# Side-chain requirements for binding a START-like domain

A binder for this site must solve two chemical problems at once: cover a largely hydrophobic helix, and fit against β-strands where charged side chains lie among nonpolar ones. Burying nonpolar surface is generally favorable, whereas burying a charge costs hydration that a partner must repay. The target is a START-like domain-containing protein from the Bacteroidota/Chlorobiota group, and the binder is a 93-residue helical miniprotein. All structures and binding effects described here are computed, not measured.

Target sequence: MFLVLDFYYIFNILKKNHLMSKQKFVGEYPINASRKMLFPYLSTASGLCEWFADDVNINNINKTLIFIVDGEERIARIDSVKKNRHVKFSFLEDGEVKKDHDYLEFRLEINELTQSVFIRIVEYTETDDLEESFQIWDNLLSQLKEIIGA

Starting binder: SPATRAAEEQAERVVEEGEEEAANTDLTAGEKAETLSMLMPYFQRFEAAGVSERILKKILRLIIFFLKELLPELPEEDRRGIRRIIRRFERLV

Predicted complex (target, then binder):
């Protein structure tokens, strides 16, 4: 608790010195469902549209996904995919994946001790409020759990 | 509680990954800063979730490590403030 002000100071020093402008959010969410059941919700336009975005469109010519969240478009290319294991989206700027681009990755993992499934989320983007990011993802994953009955 | 158990499992993975990053001699200053900036909010979230002091101290040691690695990248006026914080953190671990 007493470290909050020290962390704030450190963060401002890093920003002041241009050592970073982006942050990596990492969240892990236990889900009582199989990886096979979960994967379409993480990897398909129809699945993502149920919980993650207001709409998701596919551009088959450019092989991109267009996410619509609160009226804002974000265009991504699937950077990698492994069935029932992971998917990574690289976000485009001016039609291309630039150096130090934003990305979103979902991984489906099994806790070796409990044999339970969890979703590991990595989001790399410009933000200075990771606590808000935790709140947003907590709410999104709660919605996903409700949809699948988990 | 189930939420505390989930948080402790995540905290152990964060420690393992942070230790792997700390052992990596090829990190840029930006990559070190990225790791440091991620560890601090994790510490707060894990502390709030009731993660054990043992694990929290491991995370704080990683924070100390990356602060020290970044000191040469800072101007002198900023180094003094960071050194005071490092000393404070070192008393907690």
């Amino acid at each position: 608790m007493f470290l909050v002000l020290d962390f704030y100071y450190i963060f401002n020093i890093l920003k002041k010195n241009h050592l970073m402008s982006k942050q990596k959010f990492v969240g892990e969410y236990p889900i009582n469902a199989s990886r096979k059941m979960l994967f379409p919700y993480l990897s398909t336009a129809s699945g993502l549209c149920e919980w993650f975005a207001d709409d998701v469109n596919i551009n088959n010519i450019n092989k991109t996904l267009i996410f619509i969240v609160d009226g804002e478009e974000r265009i991504a290319r699937i950077d990698s995919v492994k069935k029932n294991r992971h998917v990574k989206f690289s976000f485009l700027e001016d039609g291309e994946v630039k150096k130090d681009h934003d990305y979103l990755e979902f991984r489906l993992e099994i806790n070796e001790l409990t044999q339970s499934v969890f979703i590991r989320i990595v989001e790399y983007t410009e933000t200075d409020d990771l606590e808000e990011s935790f709140q947003i993802w907590d709410n999104l994953l709660s919605q996903l759990k409700e949809i699948i009955g988990a | 509680s189930p939420a505390t158990r989930a948080a402790e499992e995540q905290a152990e993975r964060v420690v393992e990954e942070g230790e792997e990053e700390a052992a990596n001699t090829d990190l840029t200053a930006g990559e070190k800063a990225e790791t440091l900036s991620m560890l601090m909010p994790y510490f707060q979230r894990f502390e709030a979730a009731g993660v054990s002091e043992r694990i929290l101290k491991k995370i704080l040691r990683l924070i100390i490590f990356f602060l020290k690695e970044l000191l040469p990248e800072l101007p002198e006026e900023d180094r003094r403030g960071i050194r005071r914080i490092i000393r404070r953190f070192e008393r907690l671990v």

Binder helix 1 lies along the target's strands, helices 3 and 4 meet its N-terminal helix, and helix 2 touches both. Each trial makes one mutation in the template, the best design so far.

## 1. Arg13 to Gln

Arg13 to Gln renders the binder no more or less sticky in the prediction. In helix 1, arginine forms a salt bridge with target Glu28 but lies near the like charge of target Arg120. Glutamine gives up both interactions while still resting against target Glu28 and Phe118, so the loss and the relief may cancel.

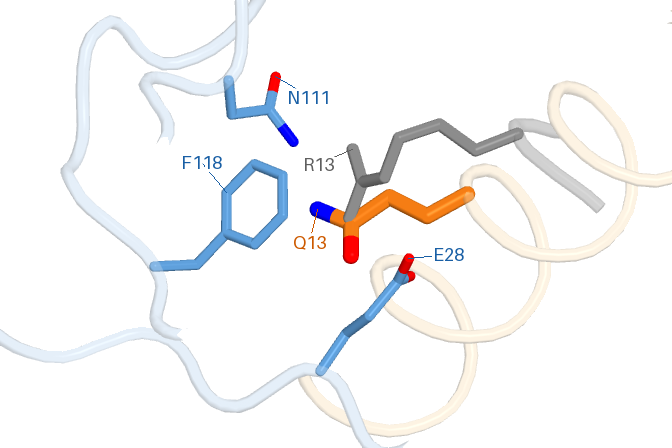
Arg13 to Gln beside target Glu28, Asn111 and Phe118, with the old side chain gray, the new one orange and target residues blue. The close-ups each come from a single predicted structure, whose polar contacts are dashed; the text follows the consensus of the predictions, so the two can differ.

## 2. Ser37 to Ala

Ser37 to Ala leaves predicted binding essentially as it was. Either residue at this helix 2 position contacts target Phe11 and Met20, suggesting that the hydroxyl contributes little in these nonpolar surroundings.

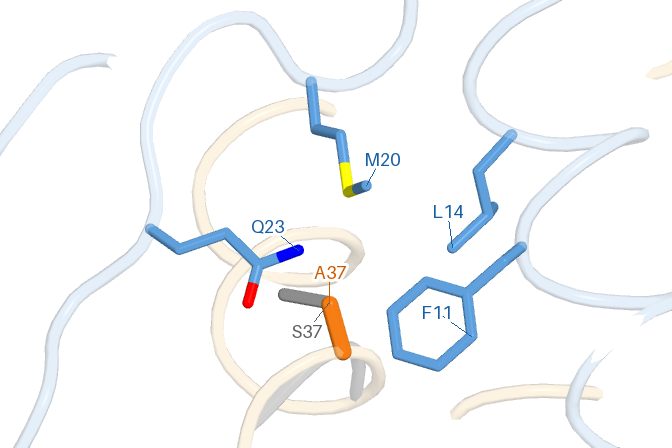
Ser37 to Ala with target Phe11, Leu14, Met20 and Gln23.

## 3. Glu17 to Trp

Compared with the template, Glu17 to Trp gives stronger computed binding. This helix 1 position exchanges a salt bridge with target Arg120 for packing against that arginine and target Val26. The broad indole plausibly suits both a nonpolar side chain and a flat guanidinium group. Binder Glu9 and Gln10 also gain hydrogen bonds, to target Ser116 and the Glu28 backbone respectively. Trp17 enters the template.

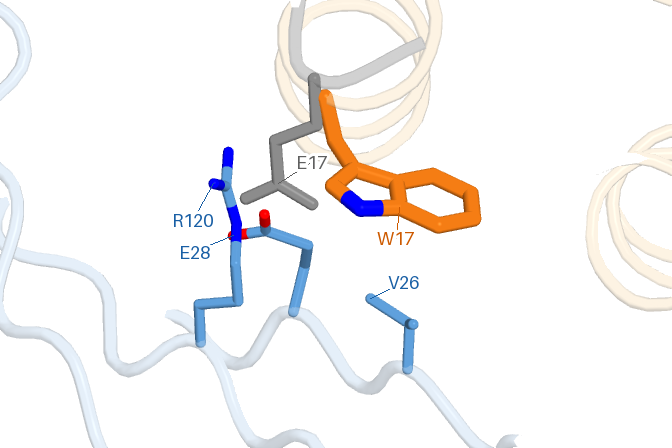
Glu17 to Trp near target Val26, Glu28 and Arg120, with the old binder superimposed on the new pose.

## 4. Asp78 to Gly

The Asp78 to Gly variant is modelled as equivalent to the template. In helix 4, aspartate pairs with target Lys16, hydrogen-bonds to Asn17 and touches Ile13; glycine only grazes target Tyr9 and Ile13. These polar links may be worth little more than the interactions with water that they replace.

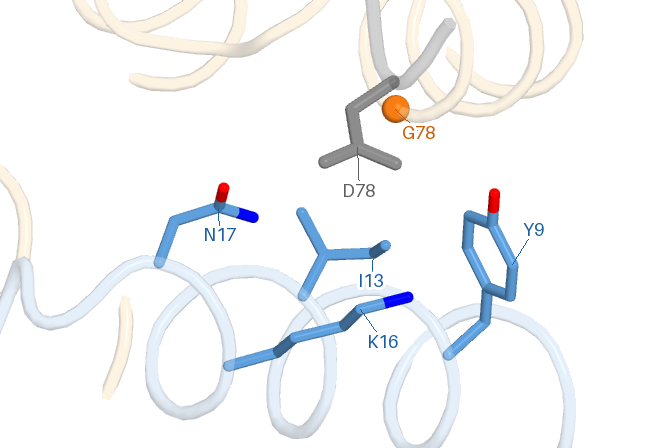
Asp78 to Gly with target Tyr9, Ile13, Lys16 and Asn17.

## 5. Met38 to Gln

According to the model, Met38 to Gln likely diminishes binding. From helix 2, methionine reaches a hydrophobic cluster of target Phe25, Val26, Leu130 and Phe134, whereas glutamine contacts only target Lys24. A polar amide is probably a poor substitute for the thioether in this cluster. Binder Trp17 also loses contact with target Arg120.

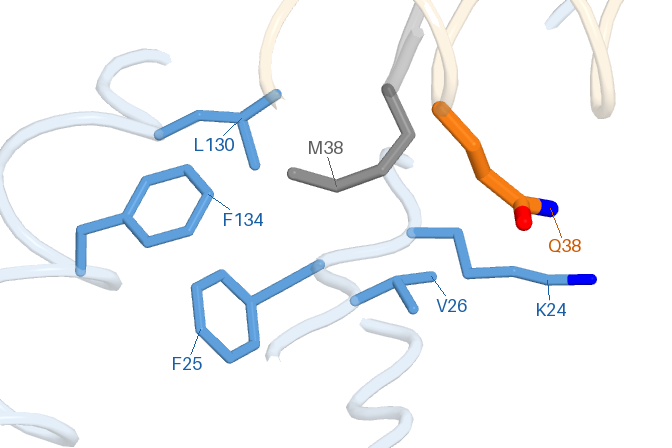
Met38 to Gln among target Lys24, Phe25, Val26, Leu130 and Phe134.

## 6. Arg13 to Tyr

The affinity of the Arg13 to Tyr variant is estimated to be close to the template's. Tyrosine retains packing on target Glu28 and Phe118 and trades Glu109 for Pro30 and Asn111. The added nonpolar contact and the relief from target Arg120 may only offset the lost salt bridge with Glu28.

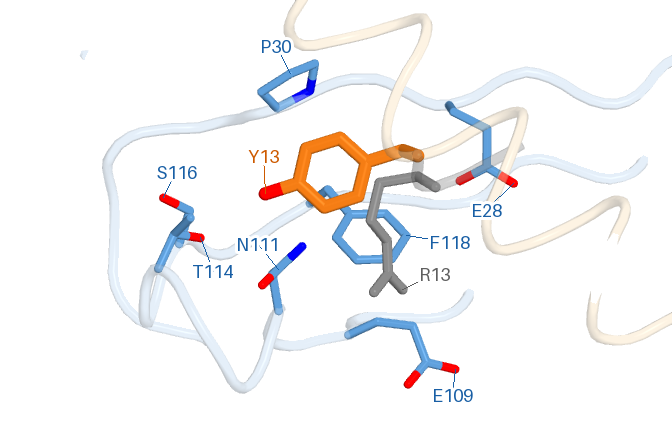
Arg13 to Tyr with target Glu28, Pro30, Glu109, Asn111 and Phe118.

## 7. Glu77 to Leu

Glu77 to Leu makes the modelled binder neither more nor less adhesive. This helix 4 glutamate forms a salt bridge with target Lys16, while leucine finds no lasting partner. As in trial 4, pairing with that lysine appears dispensable.

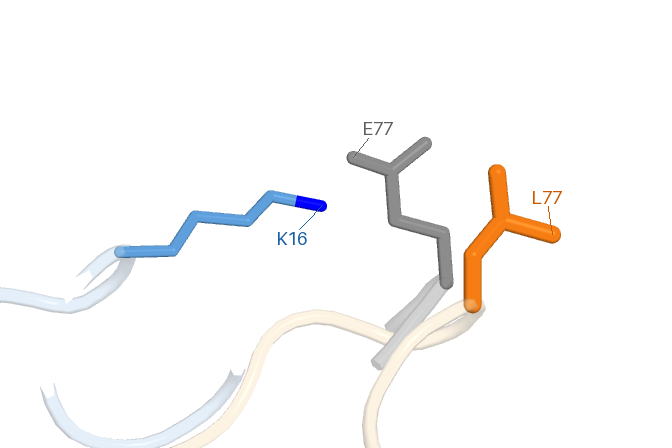
Glu77 to Leu near target Lys16.

## 8. Leu74 to Phe

In effect, Leu74 to Phe leaves predicted binding unchanged. Sitting in the loop before helix 4, leucine touches target Ile13 and Asn17, and phenylalanine extends to Leu14 and Leu19 as well. The contacts do not explain why the wider coverage brings no benefit.

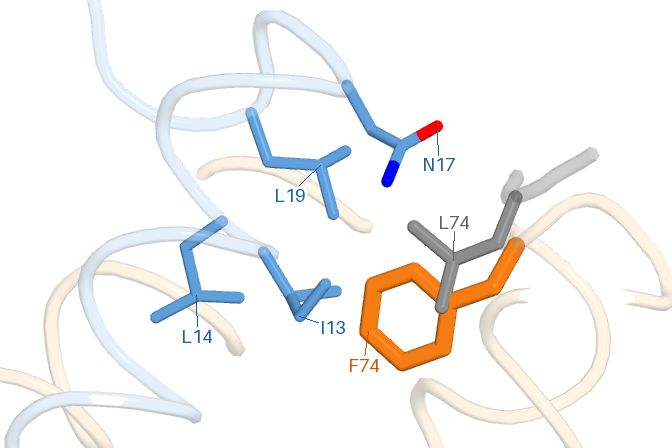
Leu74 to Phe with target Ile13, Leu14, Asn17 and Leu19.

## 9. Arg13 to Gln

Against a template that now carries Trp17, Arg13 to Gln gives far stronger computed binding. Glutamine again sheds both the salt bridge with target Glu28 and the repulsion from Arg120, while keeping its packing on Glu28 and Phe118. Unlike in trial 1, it also hydrogen-bonds to target Asn111, and binder Glu9 gains a bond to target Thr114.

The two backgrounds differ only at binder position 17, so Trp17 may seat the helix where the amide can reach its partner. A mutation's value can thus depend on its neighbors. Gln13 is carried forward.

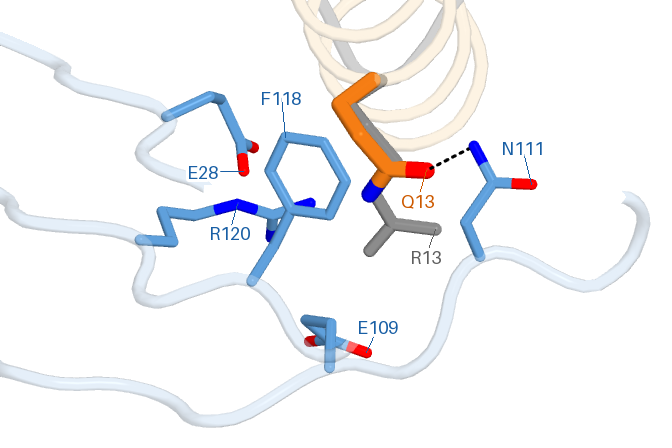
Arg13 to Gln with target Glu28, Glu109, Asn111, Phe118 and Arg120.

## 10. Glu9 to Ala

The Glu9 to Ala variant is predicted to bind about as well as the template. Early in helix 1, glutamate hydrogen-bonds to target Thr114 and Ser116 and lies against Phe118, which alanine merely brushes. Those bonds therefore seem to contribute little, and are unlikely to account for the earlier gains.

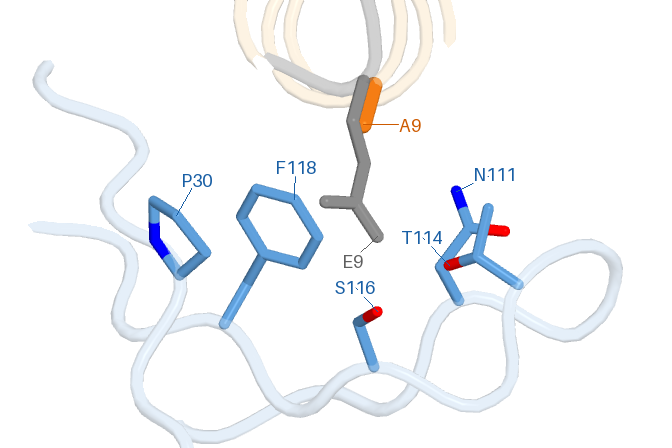
Glu9 to Ala with target Thr114, Ser116 and Phe118.

## 11. Glu20 to Asn

The model indicates that Glu20 to Asn probably weakens binding. One helical turn from binder Trp17, glutamate forms a salt bridge with target Arg120; the shorter, neutral asparagine makes no persistent contact. With position 17 no longer acidic, Glu20 may supply a countercharge that this arginine needs.

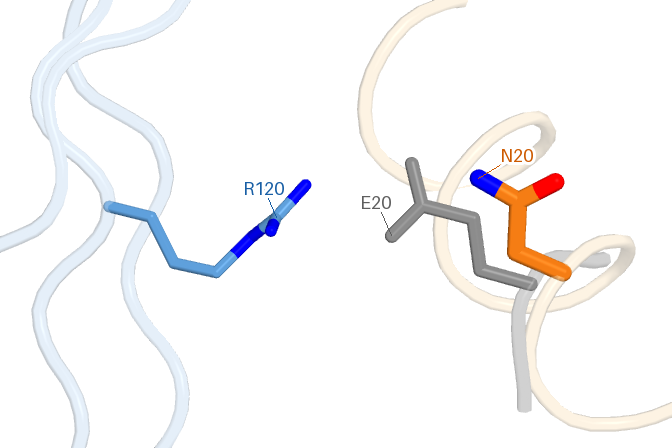
Glu20 to Asn near target Arg120.

## 12. Gln13 to Ser

The estimated affinity of the Gln13 to Ser variant is lower than the template's. Serine keeps contact with target Phe118 but loses Glu28 and the hydrogen bond to Asn111. Being polar and neutral is apparently insufficient: the side chain also needs reach.

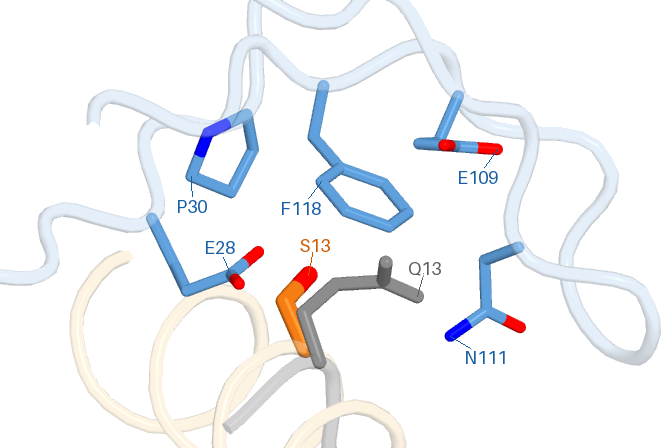
Gln13 to Ser with target Glu28, Asn111 and Phe118.

## 13. Glu34 to Gly

Glu34 to Gly renders the binder stickier in the prediction. The helix 2 glutamate lies against target Lys24 in a salt bridge, whereas glycine scarcely touches it. Other binder groups take over: Glu21 pairs with the lysine, the backbone of Glu31 hydrogen-bonds to it, and Thr28 gains a hydrogen bond to target Asp100. Removing the side chain plausibly makes room for this arrangement. Gly34 joins the template.

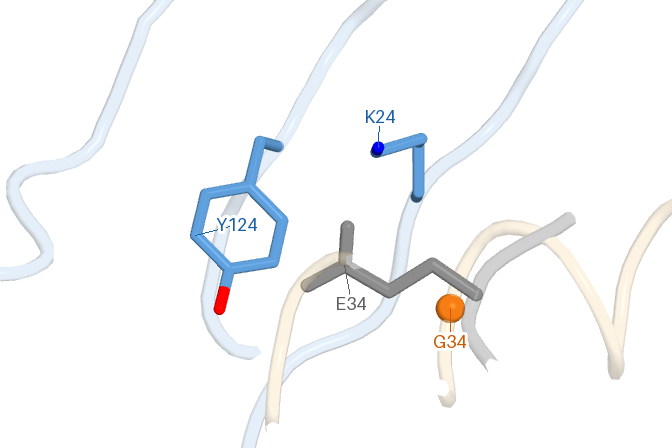
Glu34 to Gly with target Lys24 and Tyr124.

## 14. Val14 to Tyr

Val14 to Tyr sharply reduces predicted binding. In helix 1, valine only skims target Glu28. Tyrosine lies along target Val26, Gly27 and Glu28 and hydrogen-bonds to the strand's backbone, so its own contacts do not explain the decline. Its bulk may displace helix 2, since binder Met38 loses target Phe134 and binder Glu31 loses its packing on target Lys24.

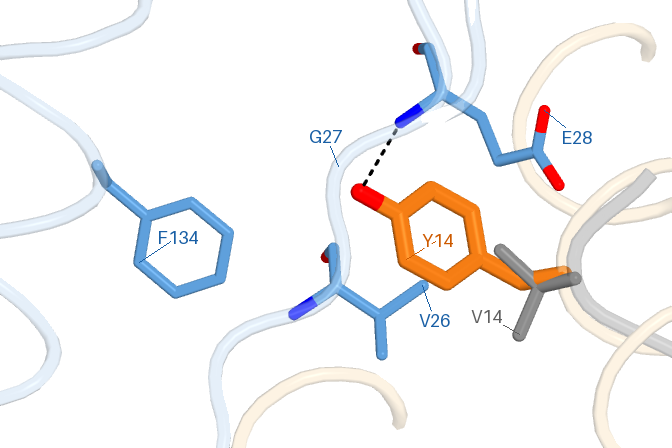
Val14 to Tyr with target Val26, Gly27, Glu28 and Phe134.

## 15. Gln13 to Arg

Relative to the template, Gln13 to Arg gives weaker computed binding. Arginine forms salt bridges with target Glu28 and Glu109, but forfeits the hydrogen bond to Asn111 and again approaches Arg120. In agreement with trial 9, the neutral amide appears to suit this patch of mixed charge better when Trp17 is present.

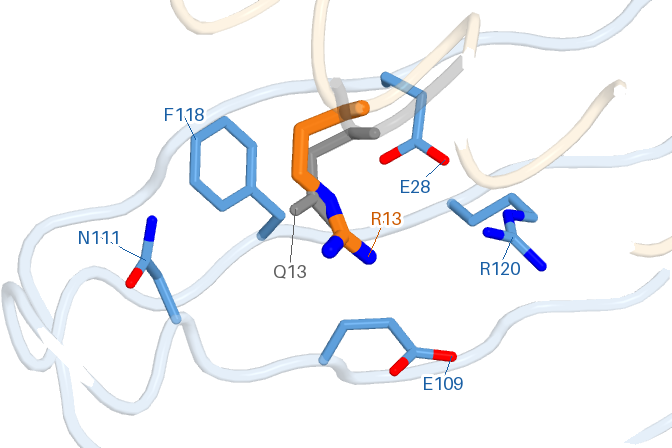
Gln13 to Arg with target Glu28, Glu109, Asn111, Phe118 and Arg120.

## 16. Glu21 to Gly

The Glu21 to Gly variant is modelled as a much weaker binder than the template. Glycine cannot replace the salt bridge from helix 1 to target Lys24. The bonds from the binder's Glu31 backbone to that lysine and from binder Gln13 to target Asn111 also disappear. Glu21 probably secures a wider network, and glycine may additionally destabilize the helix.

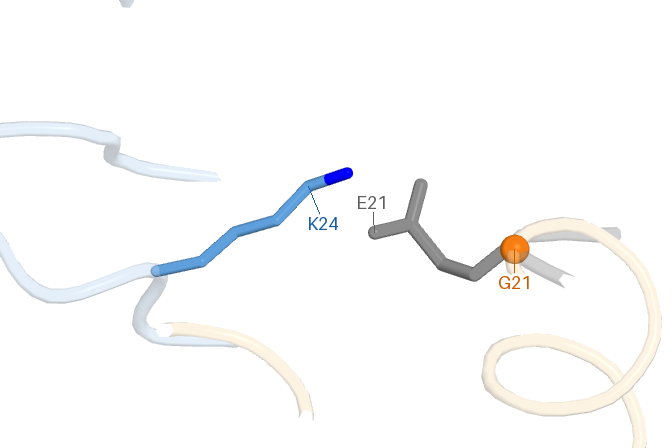
Glu21 to Gly near target Lys24.

## 17. Gln10 to His

By the model's account, Gln10 to His likely diminishes binding greatly. This helix 1 glutamine hydrogen-bonds to the backbone of target Glu28, a residue that histidine hardly reaches. Binder Gln13 also loses its hold on target Glu28 and Asn111. The flexible amide may position the helix in a way that the shorter, stiffer histidine cannot.

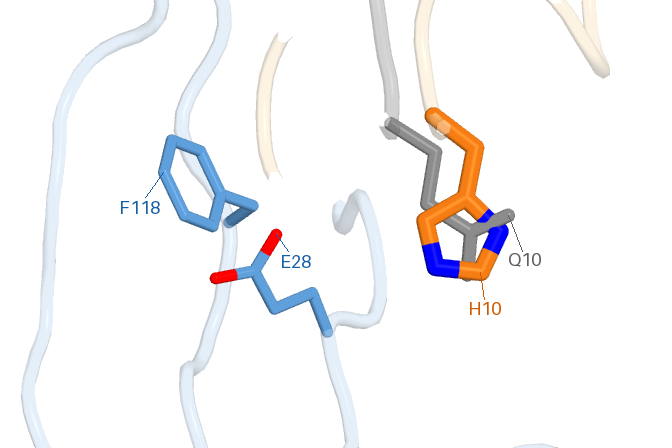
Gln10 to His with target Glu28 and Phe118.

## 18. Gly34 to Lys

The affinity of the Gly34 to Lys variant is estimated to be far below the template's. Glycine sits just within reach of target Lys24, while lysine makes only glancing contact with target Lys22 and Tyr124. Both glutamate and lysine fare worse than glycine here, which suggests that space matters. Positive charge near the target's lysines may add a further penalty.

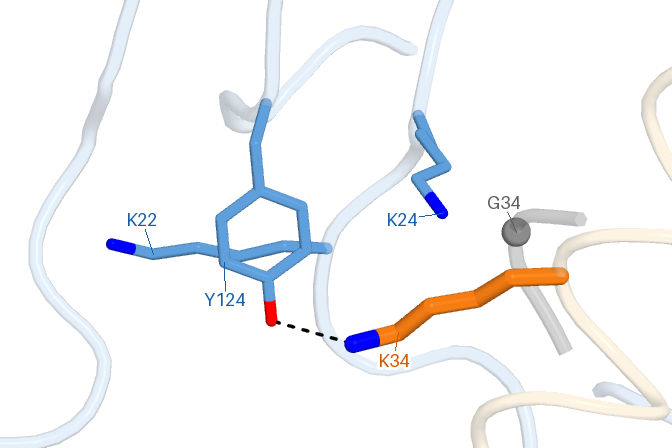
Gly34 to Lys with target Lys22, Lys24 and Tyr124.

## What the predictions favor at this site

The best design is that of trial 13, combining Arg13 to Gln, Glu17 to Trp and Glu34 to Gly. Its modelled interface is of high confidence, and it is predicted to bind far better than the starting design.

Final binder: SPATRAAEEQAEQVVEWGEEEAANTDLTAGEKAGTLSMLMPYFQRFEAAGVSERILKKILRLIIFFLKELLPELPEEDRRGIRRIIRRFERLV

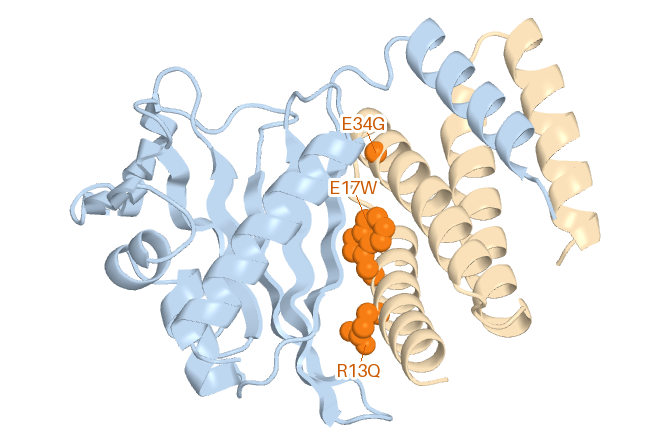
The final complex, with the target pale blue, the binder pale orange and side chains that differ from the start as orange spheres.

Along the strands, the predictions favor glutamines at binder positions 10 and 13, bonding to the target's Glu28 backbone and Asn111 side chain. They favor tryptophan at binder position 17 over target Val26 and Arg120, with binder Glu20 and Glu21 as countercharges for target Arg120 and Lys24. Binder position 38 appears to need a nonpolar side chain, such as methionine, for the cluster around target Phe25 and Phe134.

The target's N-terminal helix is covered at Leu3, Phe7 and Ile10 by binder Met40, Phe43, Leu60, Ile63, Leu67, Ile85 and Phe89. This hydrophobic face persists, although no trial tests these residues. Binder positions 9, 37, 74, 77 and 78 tolerate the substitutions tried.

The predictions argue against a bulky residue at binder position 14, a long charged one at 34, histidine at 10, and arginine or serine at 13 once Trp17 is present. They also discourage removing the acids at 20 and 21 or placing an amide at 38. Overall, they favor side chains that fit their surroundings and leave room for their neighbors over those that simply add contacts.